# Tuning an antibody against a STAS domain protein

The starting design is an antibody Fv that sits across a largely helical face of its target, a STAS domain-containing protein from Bacilli.

Starting design: VH: DVQLQESGPSLVKPSQTLSLTCSVTGDSVSRILWSWIRKFPGNRLEYMGYVHLFGTTYYNPSLKSRISITRDTSKNQYYLDLNSVTTEDTATYYCANLLKNYWGQGTLVTVSA VL: DIVLTQSPATLSVTPGNSVSLSCRASQSIDNRLHWYQQKSHESPRLLIKAASLLESGIPSRFSGSGSGTDFTLSINSVETEDFGMYFCQQFRSLPYTFGGGTKLEIK

Target: MIKDTAFYTINVNSLKKEVEMEVSGTFTPEKAGAFIEEYTNKVNTINAADFTLRLDCRSLDVVTQQQIPELEKCYALYHESGFKKVVFEIHNNSIVKMQLNRLARKAGLTNVEISEV

This is the structural model for those sequences.
Amino acid sequence: MIKDTAFYTINVNSLKKEVEMEVSGTFTPEKAGAFIEEYTNKVNTINAADFTLRLDCRSLDVVTQQQIPELEKCYALYHESGFKKVVFEIHNNSIVKMQLNRLARKAGLTNVEISEV
Amino acid sequence: DVQLQESGPSLVKPSQTLSLTCSVTGDSVSRILWSWIRKFPGNRLEYMGYVHLFGTTYYNPSLKSRISITRDTSKNQYYLDLNSVTTEDTATYYCANLLKNYWGQGTLVTVSA
Amino acid sequence: DIVLTQSPATLSVTPGNSVSLSCRASQSIDNRLHWYQQKSHESPRLLIKAASLLESGIPSRFSGSGSGTDFTLSINSVETEDFGMYFCQQFRSLPYTFGGGTKLEIK
């Protein structure tokens, strides 16, 4: 009931030159593997340098200390993929915006935008 | 600026474990996905498996019971162990990151009595 | 496993002429196919991503086409540096698989 809350979607939108993504919940090792397989498969169909990665984070109310290590790994993944730009879409929330910007600086990800929608 | 270098024995006896190291410079093995691929005599290539950023592995079912891929983030290395080798495991072994298109130079391992 | 069949096994060409190499998949792989070049004693070099996307730093005389099951790598005006082995690789599903290769050699 609690343990398999993992959810993700990954869509390549070639017309917009975007990879549209949402990732939430708690991942088992099996679900993390499935996510990595789908992510790498889809990113391998594009030249990431021409694309924006757009992450829908509008369900995020706060980044918890428990979430920070996993988010750092995800930031590193996005950095290594070489996207032109990485956009995090959040609800208007100055605390989450500050947290996401701090994690981006720590990960060395200089092409990040936090978009409040 | 990223370089991958395989190292390990060039000769292994049948029934032993083949153990190889991939040393990575210019990137971190804690990131994304790191693979092993081998090329047999006669130019047949086989994808062996990977370890990804969360530490979980995939192994080609043809090797499932014999293969192990691990990593050591403090040394920035990842490893291949292939148990119970036979002469049919003679091949050039490559470490690779296929998302970033990084390949090592390859190392020939001969399995012979 | 998805089987990739490359033809011909060997292709002899005079520099300056153009060639096409074939890769056929045992089932549809959409556009999930890469083309690699490998010269003697070197690691594979990615030429074409996802059937048709030219990799950065690869000469424009290389191009790729096809989708589904039938794929073609084309080399316009072959140069002496182009001789070597060519492999296709599918990444539609694990385990990823490679074709048997086409050897491009001087005529």

Binder residues are marked HC (heavy chain) or LC (light chain) and numbered sequentially along each chain; unmarked residues are the target's. The HC loops span the surface from Ile36 to Lys73, Leu77 and Glu80, while the LC follows the stretch from Glu37 to Ile46. All structures and binding effects here are computed predictions, not measurements. Each variant is made from, and compared with, the best design so far, called the template.

## 1. LC L94Y

Q: LC Leu94 rests against Glu37. Which is predicted to bind more tightly, the L94Y variant or the template?

A: Neither; they look equivalent. Tyrosine also rests against Glu37, apparently doing much the same job as leucine. The template stays.

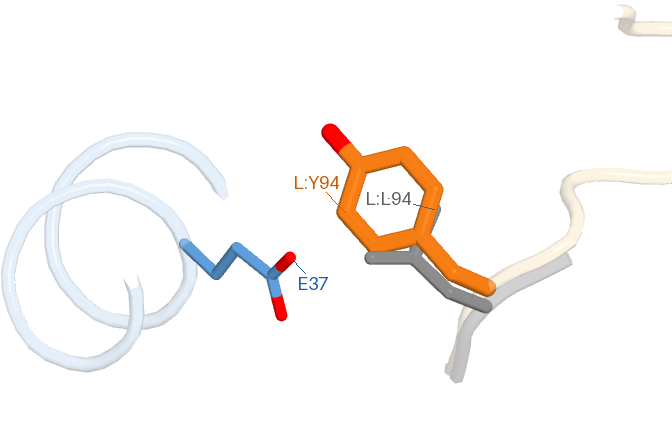
LC L94Y beside Glu37, with the old side chain gray, the new one orange and target residues blue. These views use one predicted model apiece and draw its polar contacts as dashes; the description keeps to bonds found in a majority of the models.

## 2. HC L99N

Q: HC Leu99 touches Val43. What is your best estimate: does L99N strengthen, weaken or preserve binding?

A: Preserves it, by this prediction. Asparagine meets Thr40 instead, suggesting that the Val43 contact is replaceable. The mutation is not kept.

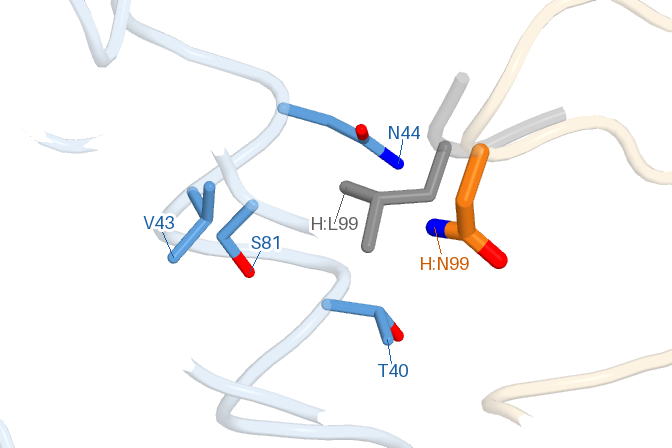
HC L99N with Thr40, Val43, Asn44 and Ser81.

## 3. HC L53F and LC L94A

Q: HC Leu53 lies against Ile36 and Lys73, and LC Leu94 against Glu37. With HC L53F and LC L94A, is binding tightened or loosened?

A: Seemingly neither, in the model, so the template stands. Phenylalanine additionally reaches Leu77 and HC Leu33 meets Thr40, while alanine lets go of Glu37. The effects may cancel, or each may be small.

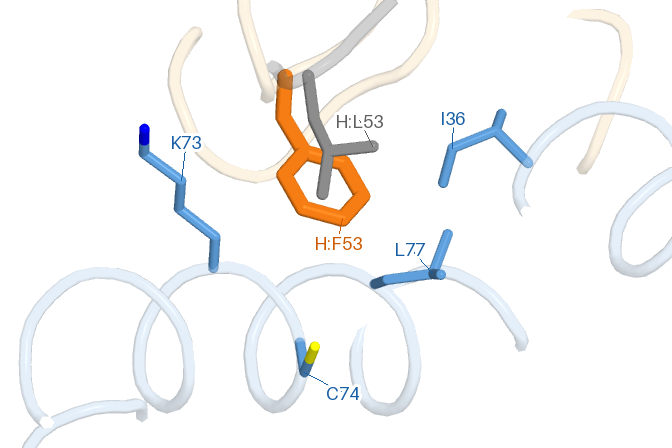
HC L53F with Ile36, Lys73, Cys74 and Leu77.

## 4. HC I32Y and LC F91Q

Q: HC Ile32 touches Leu77. LC Phe91 covers Asn41, Asn44 and Thr45, with a backbone hydrogen bond to Asn41. Is HC I32Y with LC F91Q a gain-of-affinity pair?

A: No, predicted affinity falls sharply, and both are dropped. Tyrosine keeps Leu77 and hydrogen-bonds to Glu80, but glutamine only grazes Asn41 and Asn44, and LC Arg32 loses its bond to Asn41. Removing the ring from this helix is a plausible cause, though the pair cannot establish that.

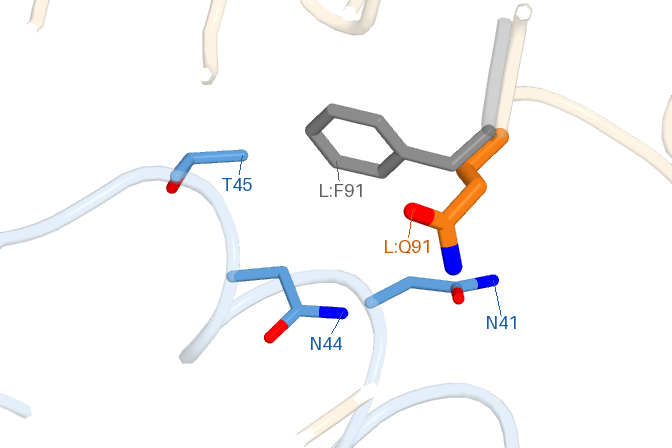
LC F91Q with Asn41, Asn44 and Thr45.

## 5. LC H34N

Q: LC His34 just brushes Asn44. Compare the H34N variant with the template: which is expected to bind more tightly?

A: Neither; they look alike, and histidine stays. Asparagine makes no lasting target contact, so the original light touch probably contributes little.

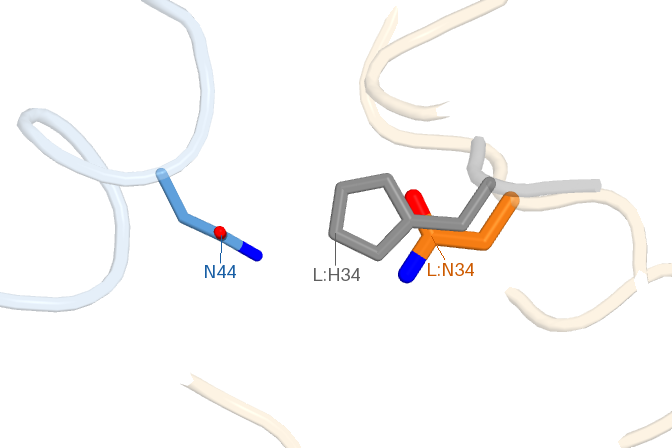
LC H34N beside Asn44.

## 6. HC D27L

Q: HC Asp27 sits close to Glu80. Would you estimate that D27L strengthens, weakens or preserves binding?

A: Strengthens, by this prediction. Leucine settles against Glu80, probably relieving repulsion between negative charges while offering a nonpolar surface to the glutamate's carbon chain. This variant becomes the template.

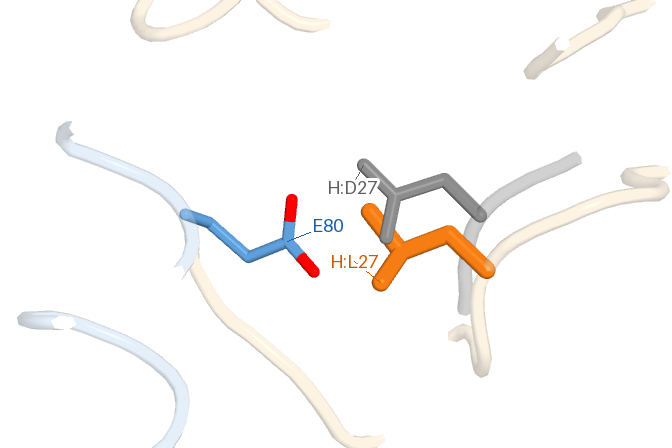
HC D27L beside Glu80.

## 7. HC R31K and LC K49N

Q: HC Arg31 touches Ala76 and forms a salt bridge with Glu80. LC Lys49, in the framework, lies along Asn44 and hydrogen-bonds to the Ile46 backbone. With HC R31K and LC K49N, is binding tightened or loosened?

A: Greatly loosened, by the look of the model, so the template stays. HC Lys31 keeps Ala76, but the salt bridges to Glu80 from this position and HC Lys100 disappear. LC Asn49 seems too short to hold the Ile46 backbone. Either mutation could be responsible.

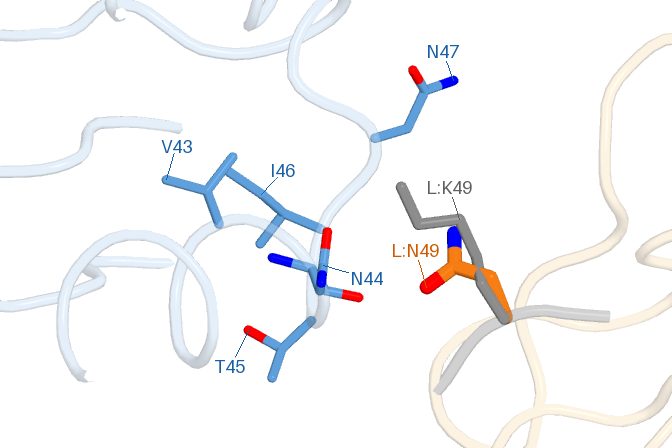
LC K49N with the target stretch from Val43 to Asn47.

## 8. HC F54Q and LC R92V

Q: HC Phe54 nestles among Ile36, Glu70, Lys73 and Cys74, while LC Arg92 skims Asn41. Do HC F54Q and LC R92V bring a gain in affinity?

A: No, computed affinity drops steeply, and neither is kept. Glutamine touches Ala32 and hydrogen-bonds to Glu70 but gives up the ring's packing, and HC Lys100 loses its Glu80 salt bridge. Valine still only skims Asn41. The lost ring is the likelier cause, although it is not tested alone.

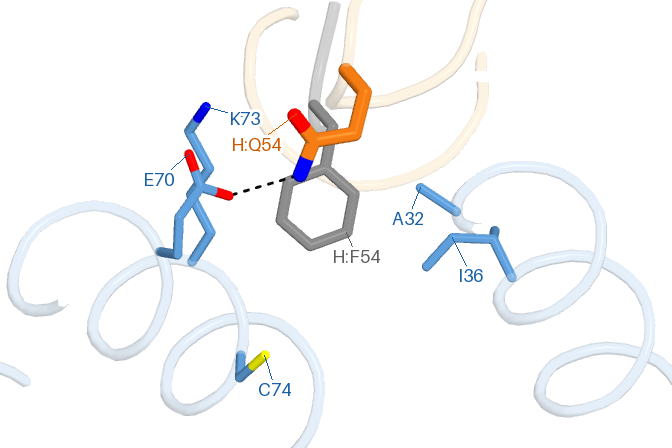
HC F54Q with Ala32, Ile36, Glu70, Lys73 and Cys74.

## 9. HC R31K and LC L53M

Q: HC Arg31 contacts Ala76 and pairs with Glu80; LC Leu53 touches Ile46. Which is predicted to bind more tightly, the template or the variant with HC R31K and LC L53M?

A: Neither, so the template remains. Lysine again loses the salt bridge, while methionine keeps Ile46 and adds Asn47. Unless methionine is compensating, HC R31K is tolerated, which points to LC K49N as the main problem in variant 7.

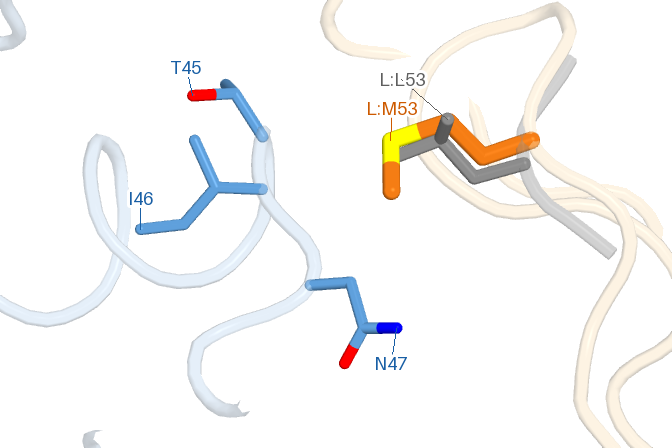
LC L53M with Thr45, Ile46 and Asn47.

## 10. LC F91A

Q: LC Phe91 spreads over Asn41, Asn44 and Thr45. By your best estimate, does F91A strengthen, weaken or preserve binding?

A: Weakens it greatly, by this prediction, so phenylalanine stays. Alanine scarcely reaches Asn41, LC Arg32 loses its hold on Asn41 and Thr45, and HC Lys100 loses its Glu80 salt bridge. This lone mutation supports the suspicion from variant 4: the ring seems both to cover the helix and to steady other contacts.

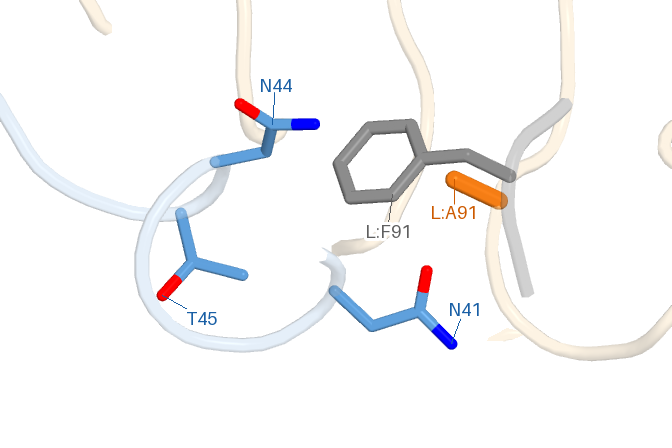
LC F91A with Asn41, Asn44 and Thr45.

## 11. HC R31F and HC L99F

Q: HC Arg31 contacts Ala76 and Glu80. In this template, HC Leu99 only brushes Thr40, Val43, Asn44, Leu77 and Ser81. With R31F and L99F, is binding tightened or loosened?

A: Seemingly neither, as computed, and the template holds. HC Phe99 fits against Tyr39, Thr40, Val43 and Ser81. HC Phe31 keeps Ala76, but Glu80 loses its salt bridges to this position and HC Lys100. Better packing may offset the lost charge pairing.

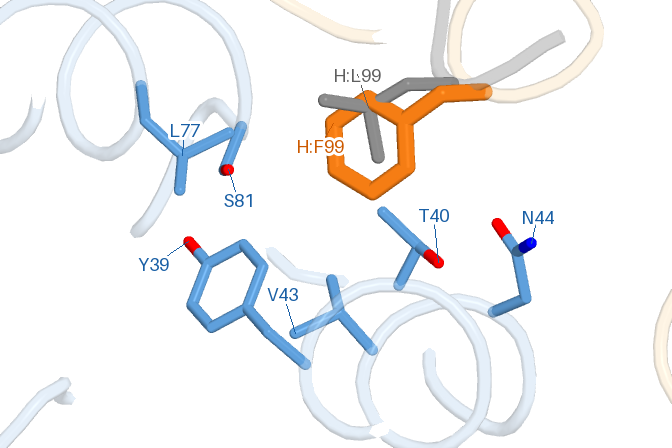
HC L99F with Tyr39, Thr40, Val43, Asn44, Leu77 and Ser81.

## 12. LC K49M and LC A50Y

Q: LC Lys49 contacts Asn44 and the Ile46 backbone, and LC Ala50 sits against Thr45. Is K49M with A50Y a gain-of-affinity pair?

A: No, predicted affinity is much lower, and both are dropped. The variant cannot be placed reliably on the target, so contacts offer no explanation. Chemically, methionine cannot donate lysine's hydrogen bond, and tyrosine may be too large for alanine's space.

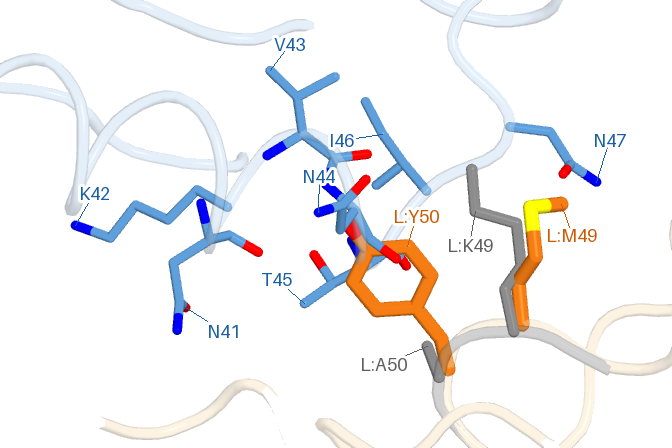
LC A50Y and K49M, laid onto the template's pose, with Asn41 through Asn47.

## 13. LC R32Y and LC L94F

Q: LC Arg32 hydrogen-bonds to Asn41 and touches Thr45; LC Leu94 meets Glu37. Compare the R32Y and L94F variant with the template: which is predicted to bind more tightly?

A: The variant, which becomes the template. Tyrosine lies across Asn41 and Thr45, and LC Phe94 makes a backbone hydrogen bond with Glu37. LC Tyr96 also bonds to Glu37, while HC Leu98 reaches Thr40 and HC Leu99 reaches Glu80. The rings may seat the helix more snugly, but neither can be credited alone.

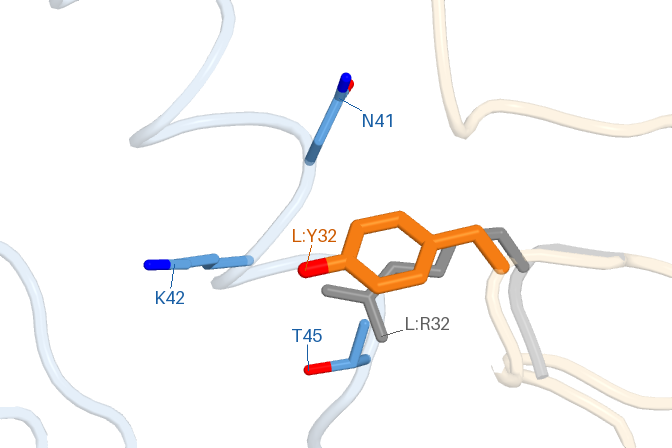
LC R32Y with Asn41, Lys42 and Thr45.

## 14. HC L53S and LC L53R

Q: HC Leu53 now contacts Ile36, Lys73 and Leu77, with a backbone hydrogen bond to Lys73. LC Leu53 touches Ile46. Would you estimate that HC L53S with LC L53R strengthens, weakens or preserves binding?

A: Weakens it substantially, by this prediction, so both leucines stay. Serine has no stable target contact, and arginine trades Ile46 for a hydrogen bond to the Thr45 backbone. New hydrogen bonds, here and elsewhere, apparently cannot repay the lost nonpolar packing. Each mutation's share is unknown.

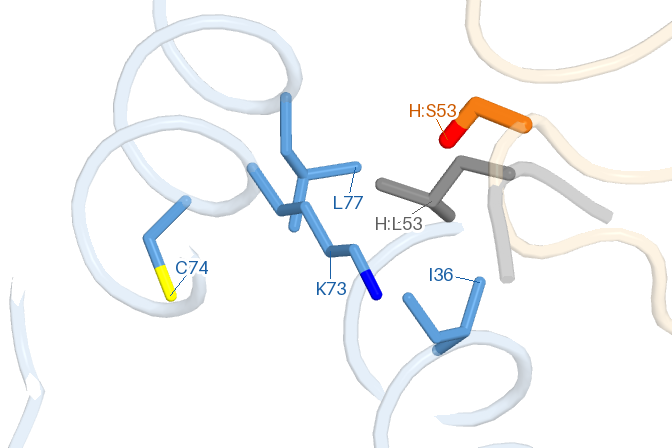
HC L53S with Ile36, Lys73, Cys74 and Leu77.

## 15. HC L27Y and LC A50Y

Q: HC Leu27 leans on Glu80, and LC Ala50 on Thr45. With HC L27Y and LC A50Y, is binding tightened or loosened?

A: Severely loosened, by the look of the prediction, and the template stays. No trustworthy pose emerges from which to read contacts. LC A50Y is shared with variant 12, suggesting crowding near Thr45, though it is never tested alone.

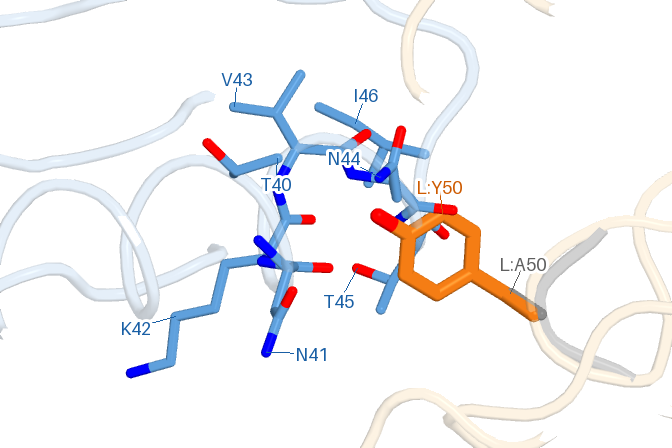
LC A50Y, laid onto the template's pose, with Thr40 through Ile46.

## 16. HC L99F and LC F94Y

Q: HC Leu99 now touches Glu80 and Ser81, and LC Phe94 has its backbone bond with Glu37. Do HC L99F and LC F94Y bring a gain in affinity?

A: Yes, predicted affinity improves, and both enter the template. HC Phe99 spans Thr40, Val43, Asn44 and Ser81. LC Tyr94 rests on Glu37, which gains a hydrogen bond from HC Tyr50. Fuller packing may pay off because HC Arg31 is retained, unlike in variant 11. However, each new residue appeared earlier without a gain, so context probably matters and neither earns sole credit.

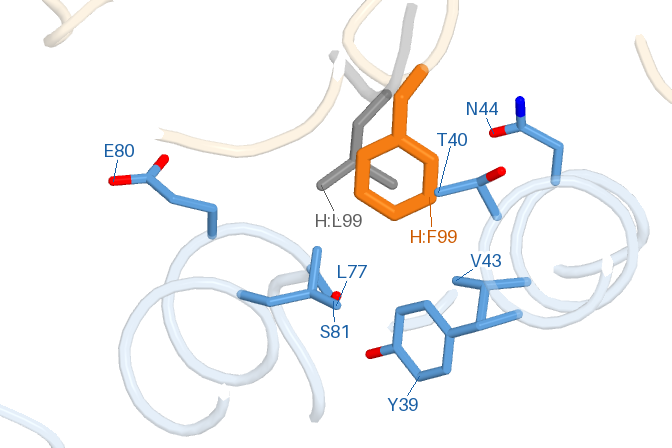
HC L99F with nearby target residues, including Thr40, Val43, Asn44, Glu80 and Ser81.

## 17. HC L33R and LC Y96H

Q: HC Leu33 grazes Ile36 and Thr40, while LC Tyr96 now touches and hydrogen-bonds to Asn41. Which is expected to bind more tightly, the variant with HC L33R and LC Y96H or the template?

A: The template, by a wide margin. Arginine gains a salt bridge with Glu37 and a hydrogen bond to Thr40, but histidine loses Asn41 and HC Leu53 leaves Ile36. Those losses, or the cost of burying a bulky charge, may outweigh the new bonds.

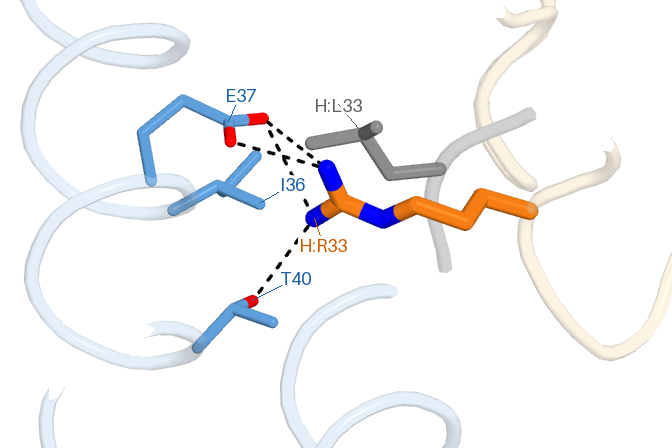
HC L33R with Ile36, Glu37 and Thr40.

## The final design and what the target wants

Variant 16 is the best overall, carrying HC D27L, HC L99F, LC R32Y and LC L94Y relative to the start. It is predicted to bind far better than the starting design, with a confidently modelled interface.

Final design: VH: DVQLQESGPSLVKPSQTLSLTCSVTGLSVSRILWSWIRKFPGNRLEYMGYVHLFGTTYYNPSLKSRISITRDTSKNQYYLDLNSVTTEDTATYYCANLFKNYWGQGTLVTVSA VL: DIVLTQSPATLSVTPGNSVSLSCRASQSIDNYLHWYQQKSHESPRLLIKAASLLESGIPSRFSGSGSGTDFTLSINSVETEDFGMYFCQQFRSYPYTFGGGTKLEIK

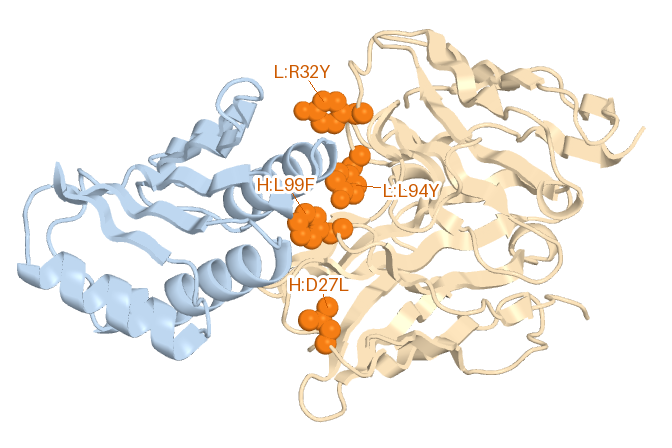
The final complex, with the target pale blue, the binder pale orange and side chains that differ from the start as orange spheres.

The predictions favor aromatic side chains along the helix from Glu37 to Thr45, polar though much of it is. The clearest evidence is for LC Phe91, while paired mutations support LC Tyr32, LC Tyr94, LC Tyr96 and HC Phe99. Other pairs suggest keeping large nonpolar residues at HC positions 53 and 54, between Ile36 and Lys73. At Ile46, they favor leucine or methionine at LC position 53 and the long hydrogen-bond donor LC Lys49. Beside Glu80, leucine is preferred to aspartate at HC position 27, whereas the HC Arg31 salt bridge appears negotiable.

The predictions argue against a negative charge near Glu80, against losing the ring at LC position 91, and probably against bulk at LC Ala50. They also discourage trading close packing for polar side chains, even when the trade adds a hydrogen bond or salt bridge.